The target was an NlpC/P60 domain-containing protein from Sphingobacteriaceae.

Target sequence: MEYGIANLAIAPLRAQPKHAAEQVSQLLFGETFEIMERFENWLRVINAFDGYEGWLNELQYASIDAETYQKLSQNKPVTTRTFATAALKEGDSSIIYLPFGSTLPFLNNGKITAGNETFTVDTQGNVDTLLEIAYSFINSPYLWGGRTHFGIDCSGFAQAVMRTQGVSLRRDAWQQAEQGEVVDFLQNATLGDLAFFDNDEGRITHVGIMLNNEMIIHASGKVKINQIDGQGIYAPEQKKYTHKLRIIKRYL

Starting minibinder: GLTSAEALEIAIELFAIMKPLRAELRRYLAEGDYEKALETIEEMMEEAEKYKAMFTGGKADWAKAVAEQALSLLEKAYEEVKAKLQ

Folding the sequences together gives this model.
């Protein structure tokens, strides 16, 4: 079995082994993965963090051995908590700007190692609350498959925020809806509950983070706060209900 | 009592107060000035306590929980930094 680590700020995961294919997710710096298949200059990988599968370009990772993979995958990772963290590469003057939620592999006295590269990073302060973290994404643009402040989709937003609370969500909204415990009534919803929304065929297509029993923060066009009631999300800027409420789940 | 929107606005004001303190905390930690890091954490705790007190009365429990989480995280950070002085 071959293994890798993401050594760029982000690396797209694609549905097919080609650049023009749909971006289905991203690897963030420091995330480790199994390499399941090679096809031309593409790798079909499974991200250790969320189990998500996709095609990665062979130029966008570093190889690691099985021992390294197991050490990094078995320990709870230290992750970055600002929208950008400078990682200074040892041996030259180059810098990678790590997005929120990047992993800091083998962090020790401000040094990290990704493959055979070593970087220096500033100390991370982990004193931000759930609401403050979620709110930091306000106005972030919607990007299908995205996981960062510069482009994020609905389930990527839920995943990024809830990870800081010790909750390991799957990548897609329908998978997230299978985790957690049912909250029977909207009136019982509290900060950090997730609300899921379906289409006319009953399939889960959207997710947001409840602030309380009447307000939700979610990525739809951009990350924004809207009112929610038993019918669903009301968007006053569009003067209509935009998402039909299906179920609320609790993870904390 | 406070509406949900009013409680959210108050929470956002706390974030604005905390943001420069967080930047100071990160700076002192990077410099190894753990005494000043502890002073900064204490100041952040004082601000979080002020905000927690604004939500007495029970109708804004979700907003009170934000302040409670902030205090819990700050208490953990305080003990971690204090250990570095030993």

All structures and binding changes were computed predictions rather than laboratory measurements.

Trp62Phe, in helix 3, was predicted to make the binder bind the target better. Tryptophan had rested against only target Asn212, whereas phenylalanine also reached Leu131, Leu211 and Met215, suggesting that the smaller ring fitted this hydrophobic patch more closely. Binder Lys59 also gained a salt bridge to target Glu214. This mutant became the running best.

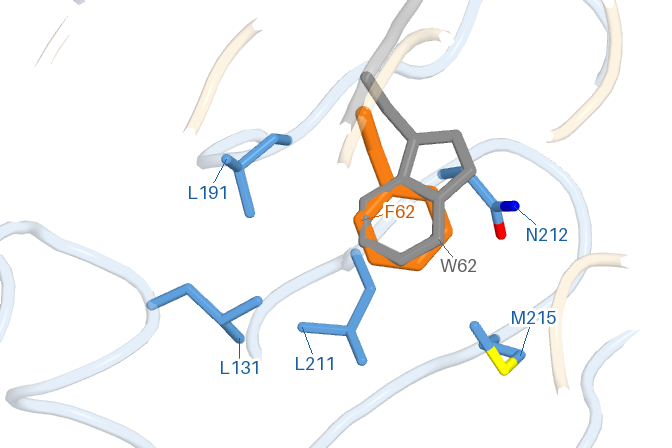
Trp62Phe, with the old side chain gray, the new one orange, and target Leu131, Leu191, Leu211, Asn212 and Met215 blue. In every panel, a dashed line is a polar contact in that particular model; the description keeps to bonds found in a majority of the models.

For predicted binding, Glu9Asp in helix 1 was neutral. Neither acidic side chain made a lasting contact with the target, and the substitution was not kept.

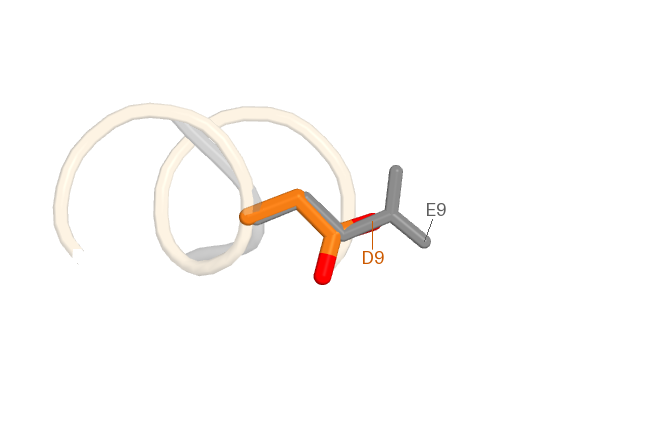
Glu9Asp, with no target residue near enough to draw.

Ser4Met, in helix 1, was expected to weaken the complex greatly. Serine had hydrogen-bonded to target Asn212 and Glu214 and lain against Glu214 and Met215. Methionine, lacking the hydroxyl, made neither bond and touched only Asn212, while binder Phe62 lost contact with target Met215. Ser4 was retained.

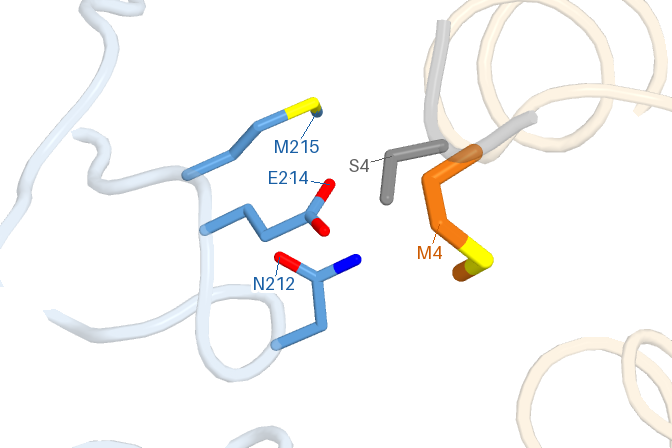
Ser4Met beside target Asn212, Glu214 and Met215.

Gln69Tyr, in helix 3, made predicted binding far worse and was discarded. Glutamine had leaned on target Thr129 and hydrogen-bonded to Gln165 and the backbone of Leu130. The mutant could not be placed reliably on the target, but a rigid ring probably could not reproduce the amide's bonds.

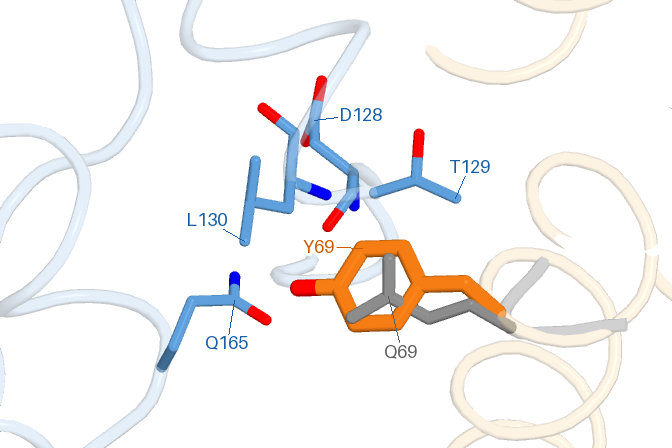
Gln69Tyr laid onto the earlier design's pose, with target Asp128, Thr129, Leu130 and Gln165.

In terms of modelled binding, Ser4Tyr was detrimental and was rejected. Tyrosine touched target Asn212 and Glu214 without hydrogen-bonding to them, and binder Leu8 lost its contacts with target Met215 and Ile225. Both replacements at position 4 thus pointed to a preference for a small hydrogen-bonding residue, although the contacts did not explain why methionine cost more.

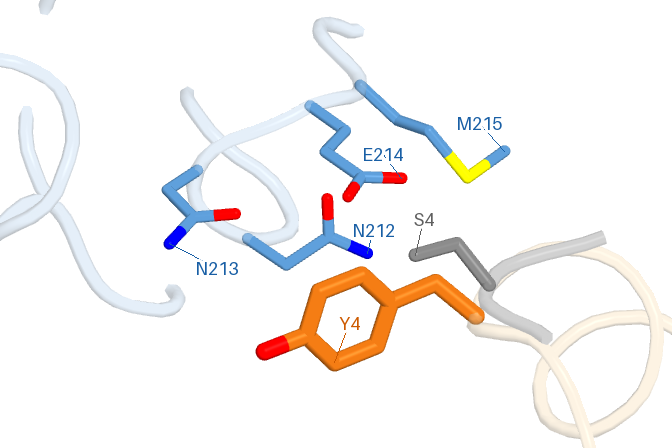
Ser4Tyr near target Asn212, Asn213, Glu214 and Met215.

Lys59Arg, in helix 3, was predicted to weaken the complex severely. Although still positive, arginine only grazed target Glu214 and formed no salt bridge, and binder Phe62 lost contact with target Asn212 and Met215. Charge alone was apparently insufficient, perhaps because the broader guanidinium group did not suit the local geometry. Lys59 stayed.

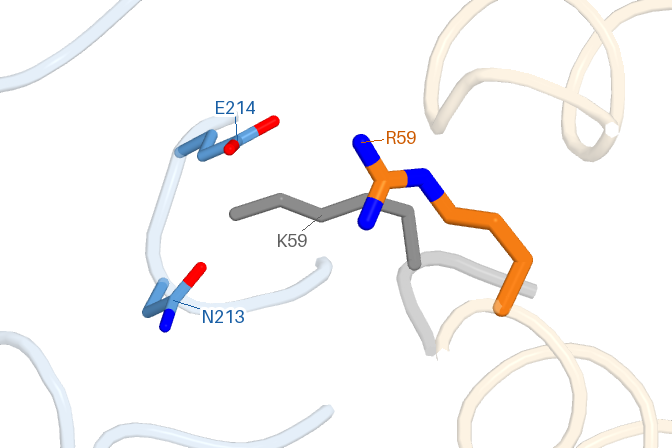
Lys59Arg with target Asn213 and Glu214.

Lys59Glu made the binder's computed binding far worse and was also dropped. The salt bridge to target Glu214 disappeared, as expected between like charges, and binder Ser4 and Leu8 each lost some packing. Together with the arginine mutant, this suggested that the lysine salt bridge helped secure this end of the interface.

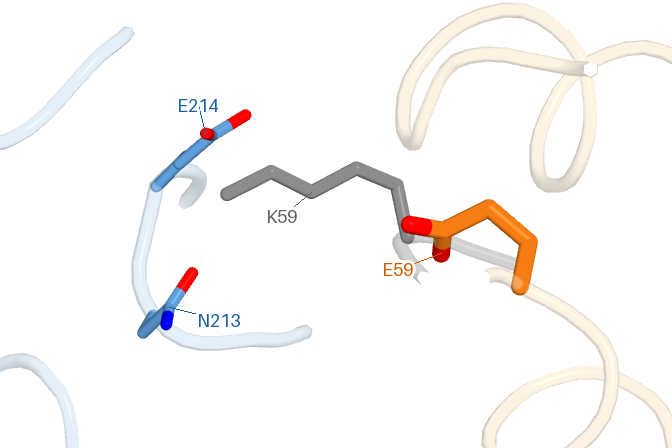
Lys59Glu with target Asn213 and Glu214.

As far as predicted binding went, Met44Gln in helix 2 was highly detrimental. Methionine had only brushed target Val127, too little to explain the result, and the mutant's position on the target was uncertain. A polar amide may have disturbed packing among the binder's own helices. The running best was unchanged.

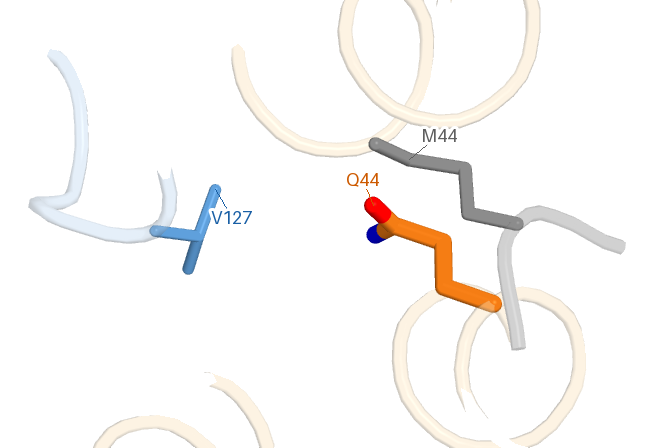
Met44Gln near target Val127.

Phe62His was expected to weaken the complex substantially and was set aside. Histidine gave up all of phenylalanine's contacts and lay against target Thr190 instead, while binder Ser4 lost its hydrogen bond to target Asn212. The polar imidazole was probably a poor match for the patch formed by target Leu131, Leu211 and Met215.

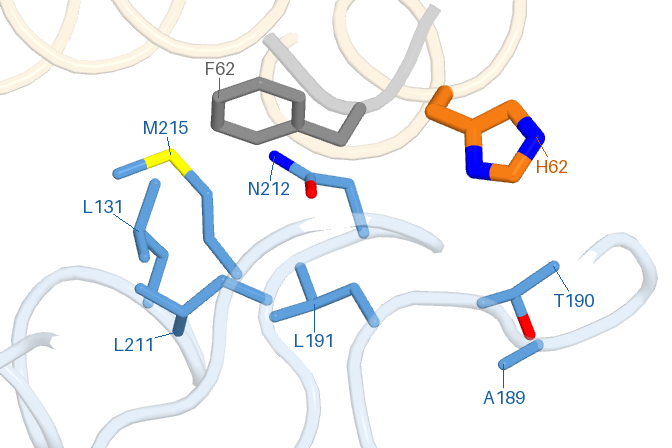
Phe62His among target residues including Leu131, Thr190, Leu211, Asn212 and Met215.

Phe15Ile, in helix 1, was predicted to make the binder bind worse. Isoleucine met the same target residues, Leu131, Glu132 and Tyr135, but may have covered them less fully than a flat aromatic ring. Elsewhere, the contacts of binder Ser4 shifted and binder Leu29 parted from target Thr123. Phe15 was kept.

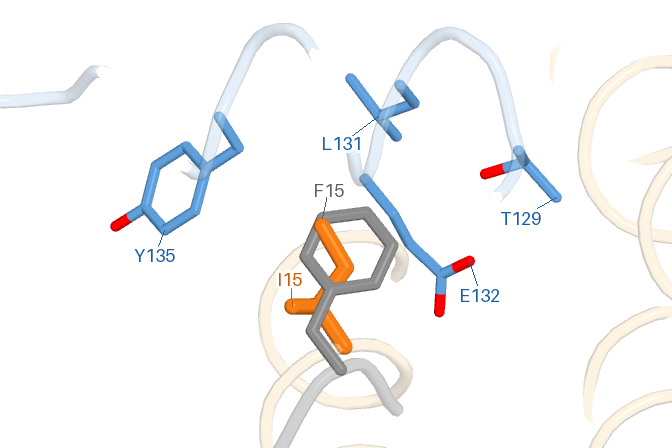
Phe15Ile with target Thr129, Leu131, Glu132 and Tyr135.

For computed binding, Phe62Ile was neutral and was not adopted. Isoleucine held on to target Leu211 and Asn212 but not Leu131 or Met215. Given the results for tryptophan and histidine, position 62 appeared to favor a moderately large nonpolar side chain, without requiring an aromatic ring or every contact phenylalanine made.

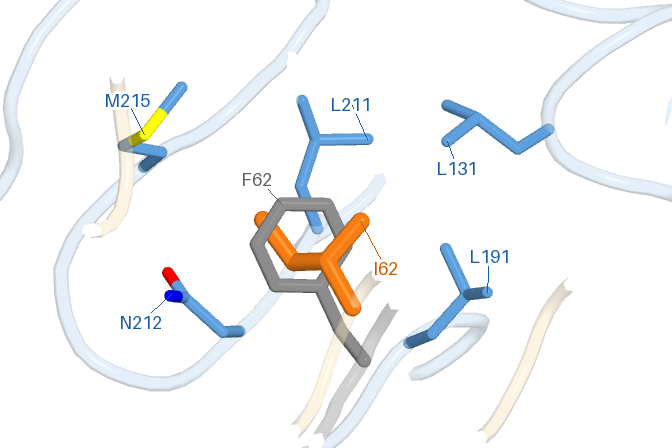
Phe62Ile with target Leu131, Leu191, Leu211, Asn212 and Met215.

Val66Ser, in helix 3, was expected to strengthen the complex greatly. Valine had sat against target Thr129 and Leu131. Serine preserved the Leu131 contact and hydrogen-bonded to Thr129, and binder Lys59 added a backbone hydrogen bond with target Asn212. Giving the threonine a compact polar partner plausibly accounted for much of the gain. This mutant, which also carried Trp62Phe, became the running best.

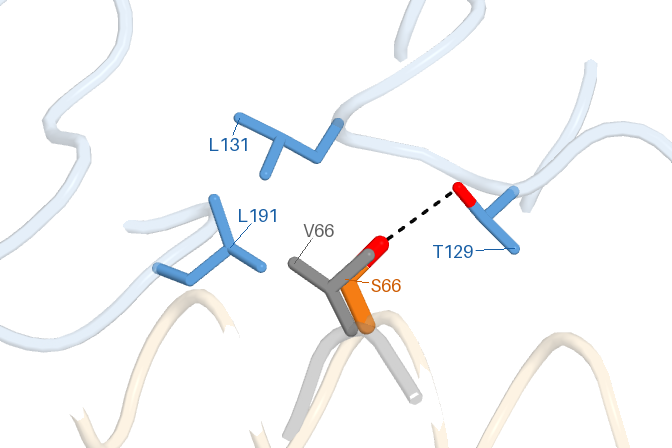
Val66Ser beside target Thr129, Leu131 and Leu191.

Ile10Leu, in helix 1, was predicted to make the binder bind no differently. Neither of these similar hydrophobic residues engaged the target consistently, and the substitution was not carried forward.

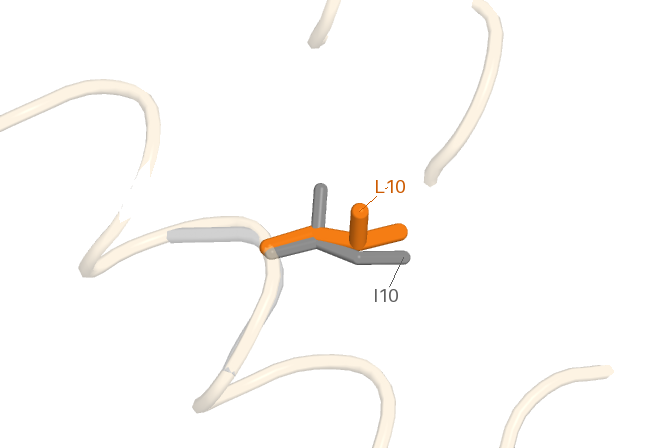
Ile10Leu, with no target residue close enough to show.

With respect to modelled binding, Leu73Val in helix 3 was neutral. The shorter side chain still reached target Val127 but no longer Thr129. Binder Leu25 gained a contact with target Val127, possibly offsetting the loss. Leu73 remained.

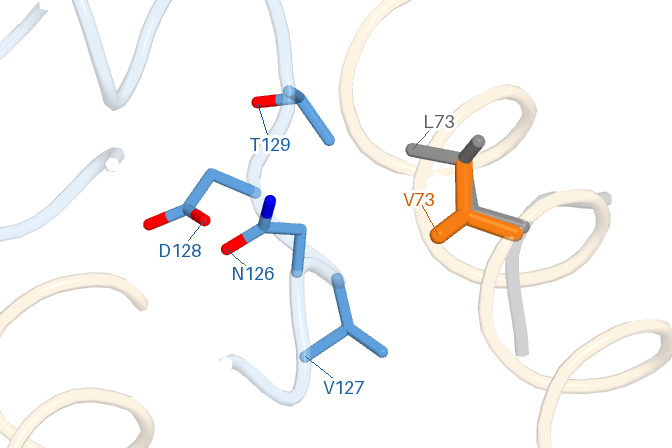
Leu73Val with target Asn126, Val127, Asp128 and Thr129.

Met18Lys, in helix 1, was predicted to weaken the complex sharply and was rejected. Methionine had made only marginal contact with target Glu132. Lysine might in principle have paired with that acid, but no dependable arrangement of the complex emerged. The contacts left the loss unexplained, though the charge may have disrupted the binder's own hydrophobic packing.

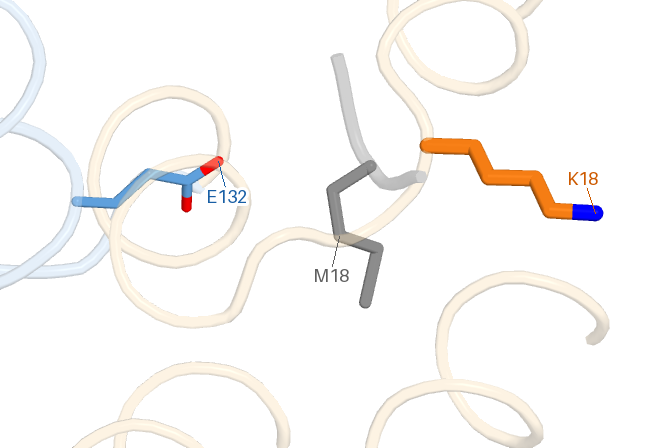
Met18Lys laid onto the earlier design's pose, with target Glu132.

Leu8Lys, in helix 1, made expected binding far worse and was discarded. Leucine had nestled against target Met215 and Ile225, whereas the mutant's placement was too uncertain to assign contacts. Burying a charge against these nonpolar side chains was probably unfavorable.

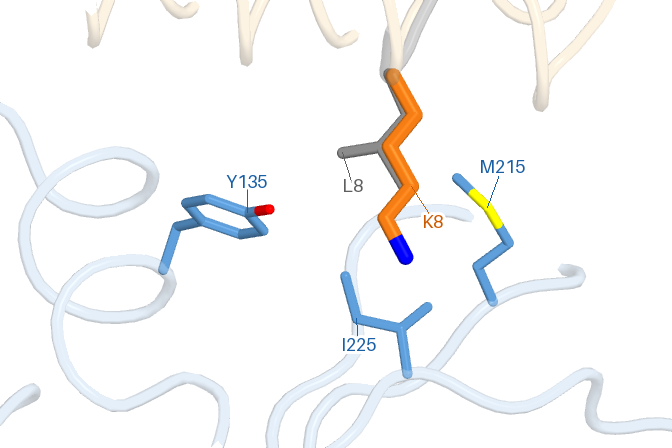
Leu8Lys laid onto the earlier design's pose, with target Tyr135, Met215 and Ile225.

For predicted binding, Arg26Leu in helix 1 was neutral. Arginine had touched target Thr82 without forming a salt bridge, and leucine met target Thr123 and Gln124 instead, apparently an even exchange. The substitution was not kept.

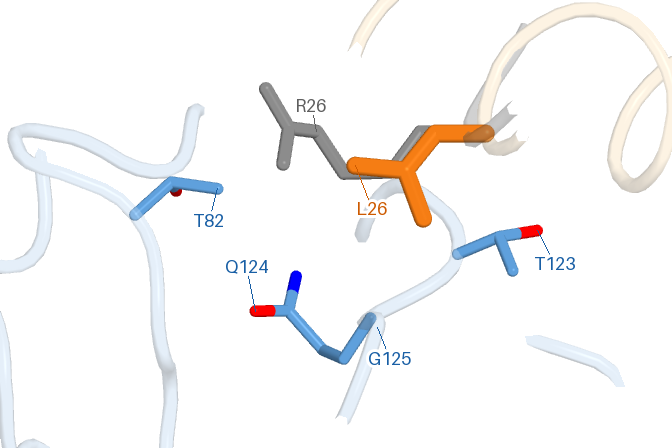
Arg26Leu with target Thr82, Thr123, Gln124 and Gly125.

The best design overall was Trp62Phe+Val66Ser, which had a confidently modelled interface and was predicted to bind far better than the starting minibinder.

Final sequence: GLTSAEALEIAIELFAIMKPLRAELRRYLAEGDYEKALETIEEMMEEAEKYKAMFTGGKADFAKASAEQALSLLEKAYEEVKAKLQ

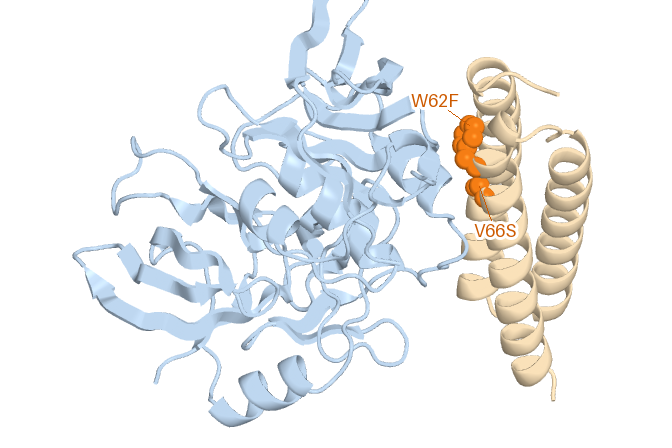
The whole final complex, with the target pale blue, the binder pale orange, and the binder's Phe62 and Ser66 side chains as orange spheres.

The predictions favored a binder that engaged this target through helices 1 and 3, combining nonpolar packing with closely fitted polar groups. The preferred nonpolar residues were leucine at position 8 against target Met215 and Ile225, phenylalanine at 15 against target Leu131 and Tyr135, and phenylalanine or isoleucine at 62 against target Leu211. The preferred polar residues were serine at 4 for target Asn212 and Glu214, lysine at 59 for target Glu214, serine at 66 for target Thr129, and glutamine at 69 for target Leu130 and Gln165. Binder Arg22 formed salt bridges with target Asp128 and Glu132 but was never varied.

Binder positions 9, 10, 26 and 73 tolerated the one substitution tried at each. The predictions disfavored bulky replacements at 4 and 69, arginine or glutamate at 59, histidine or tryptophan at 62, isoleucine at 15, and a positive charge at 8. They also argued against polar replacements for binder Met18 and Met44, even though both scarcely reached the target.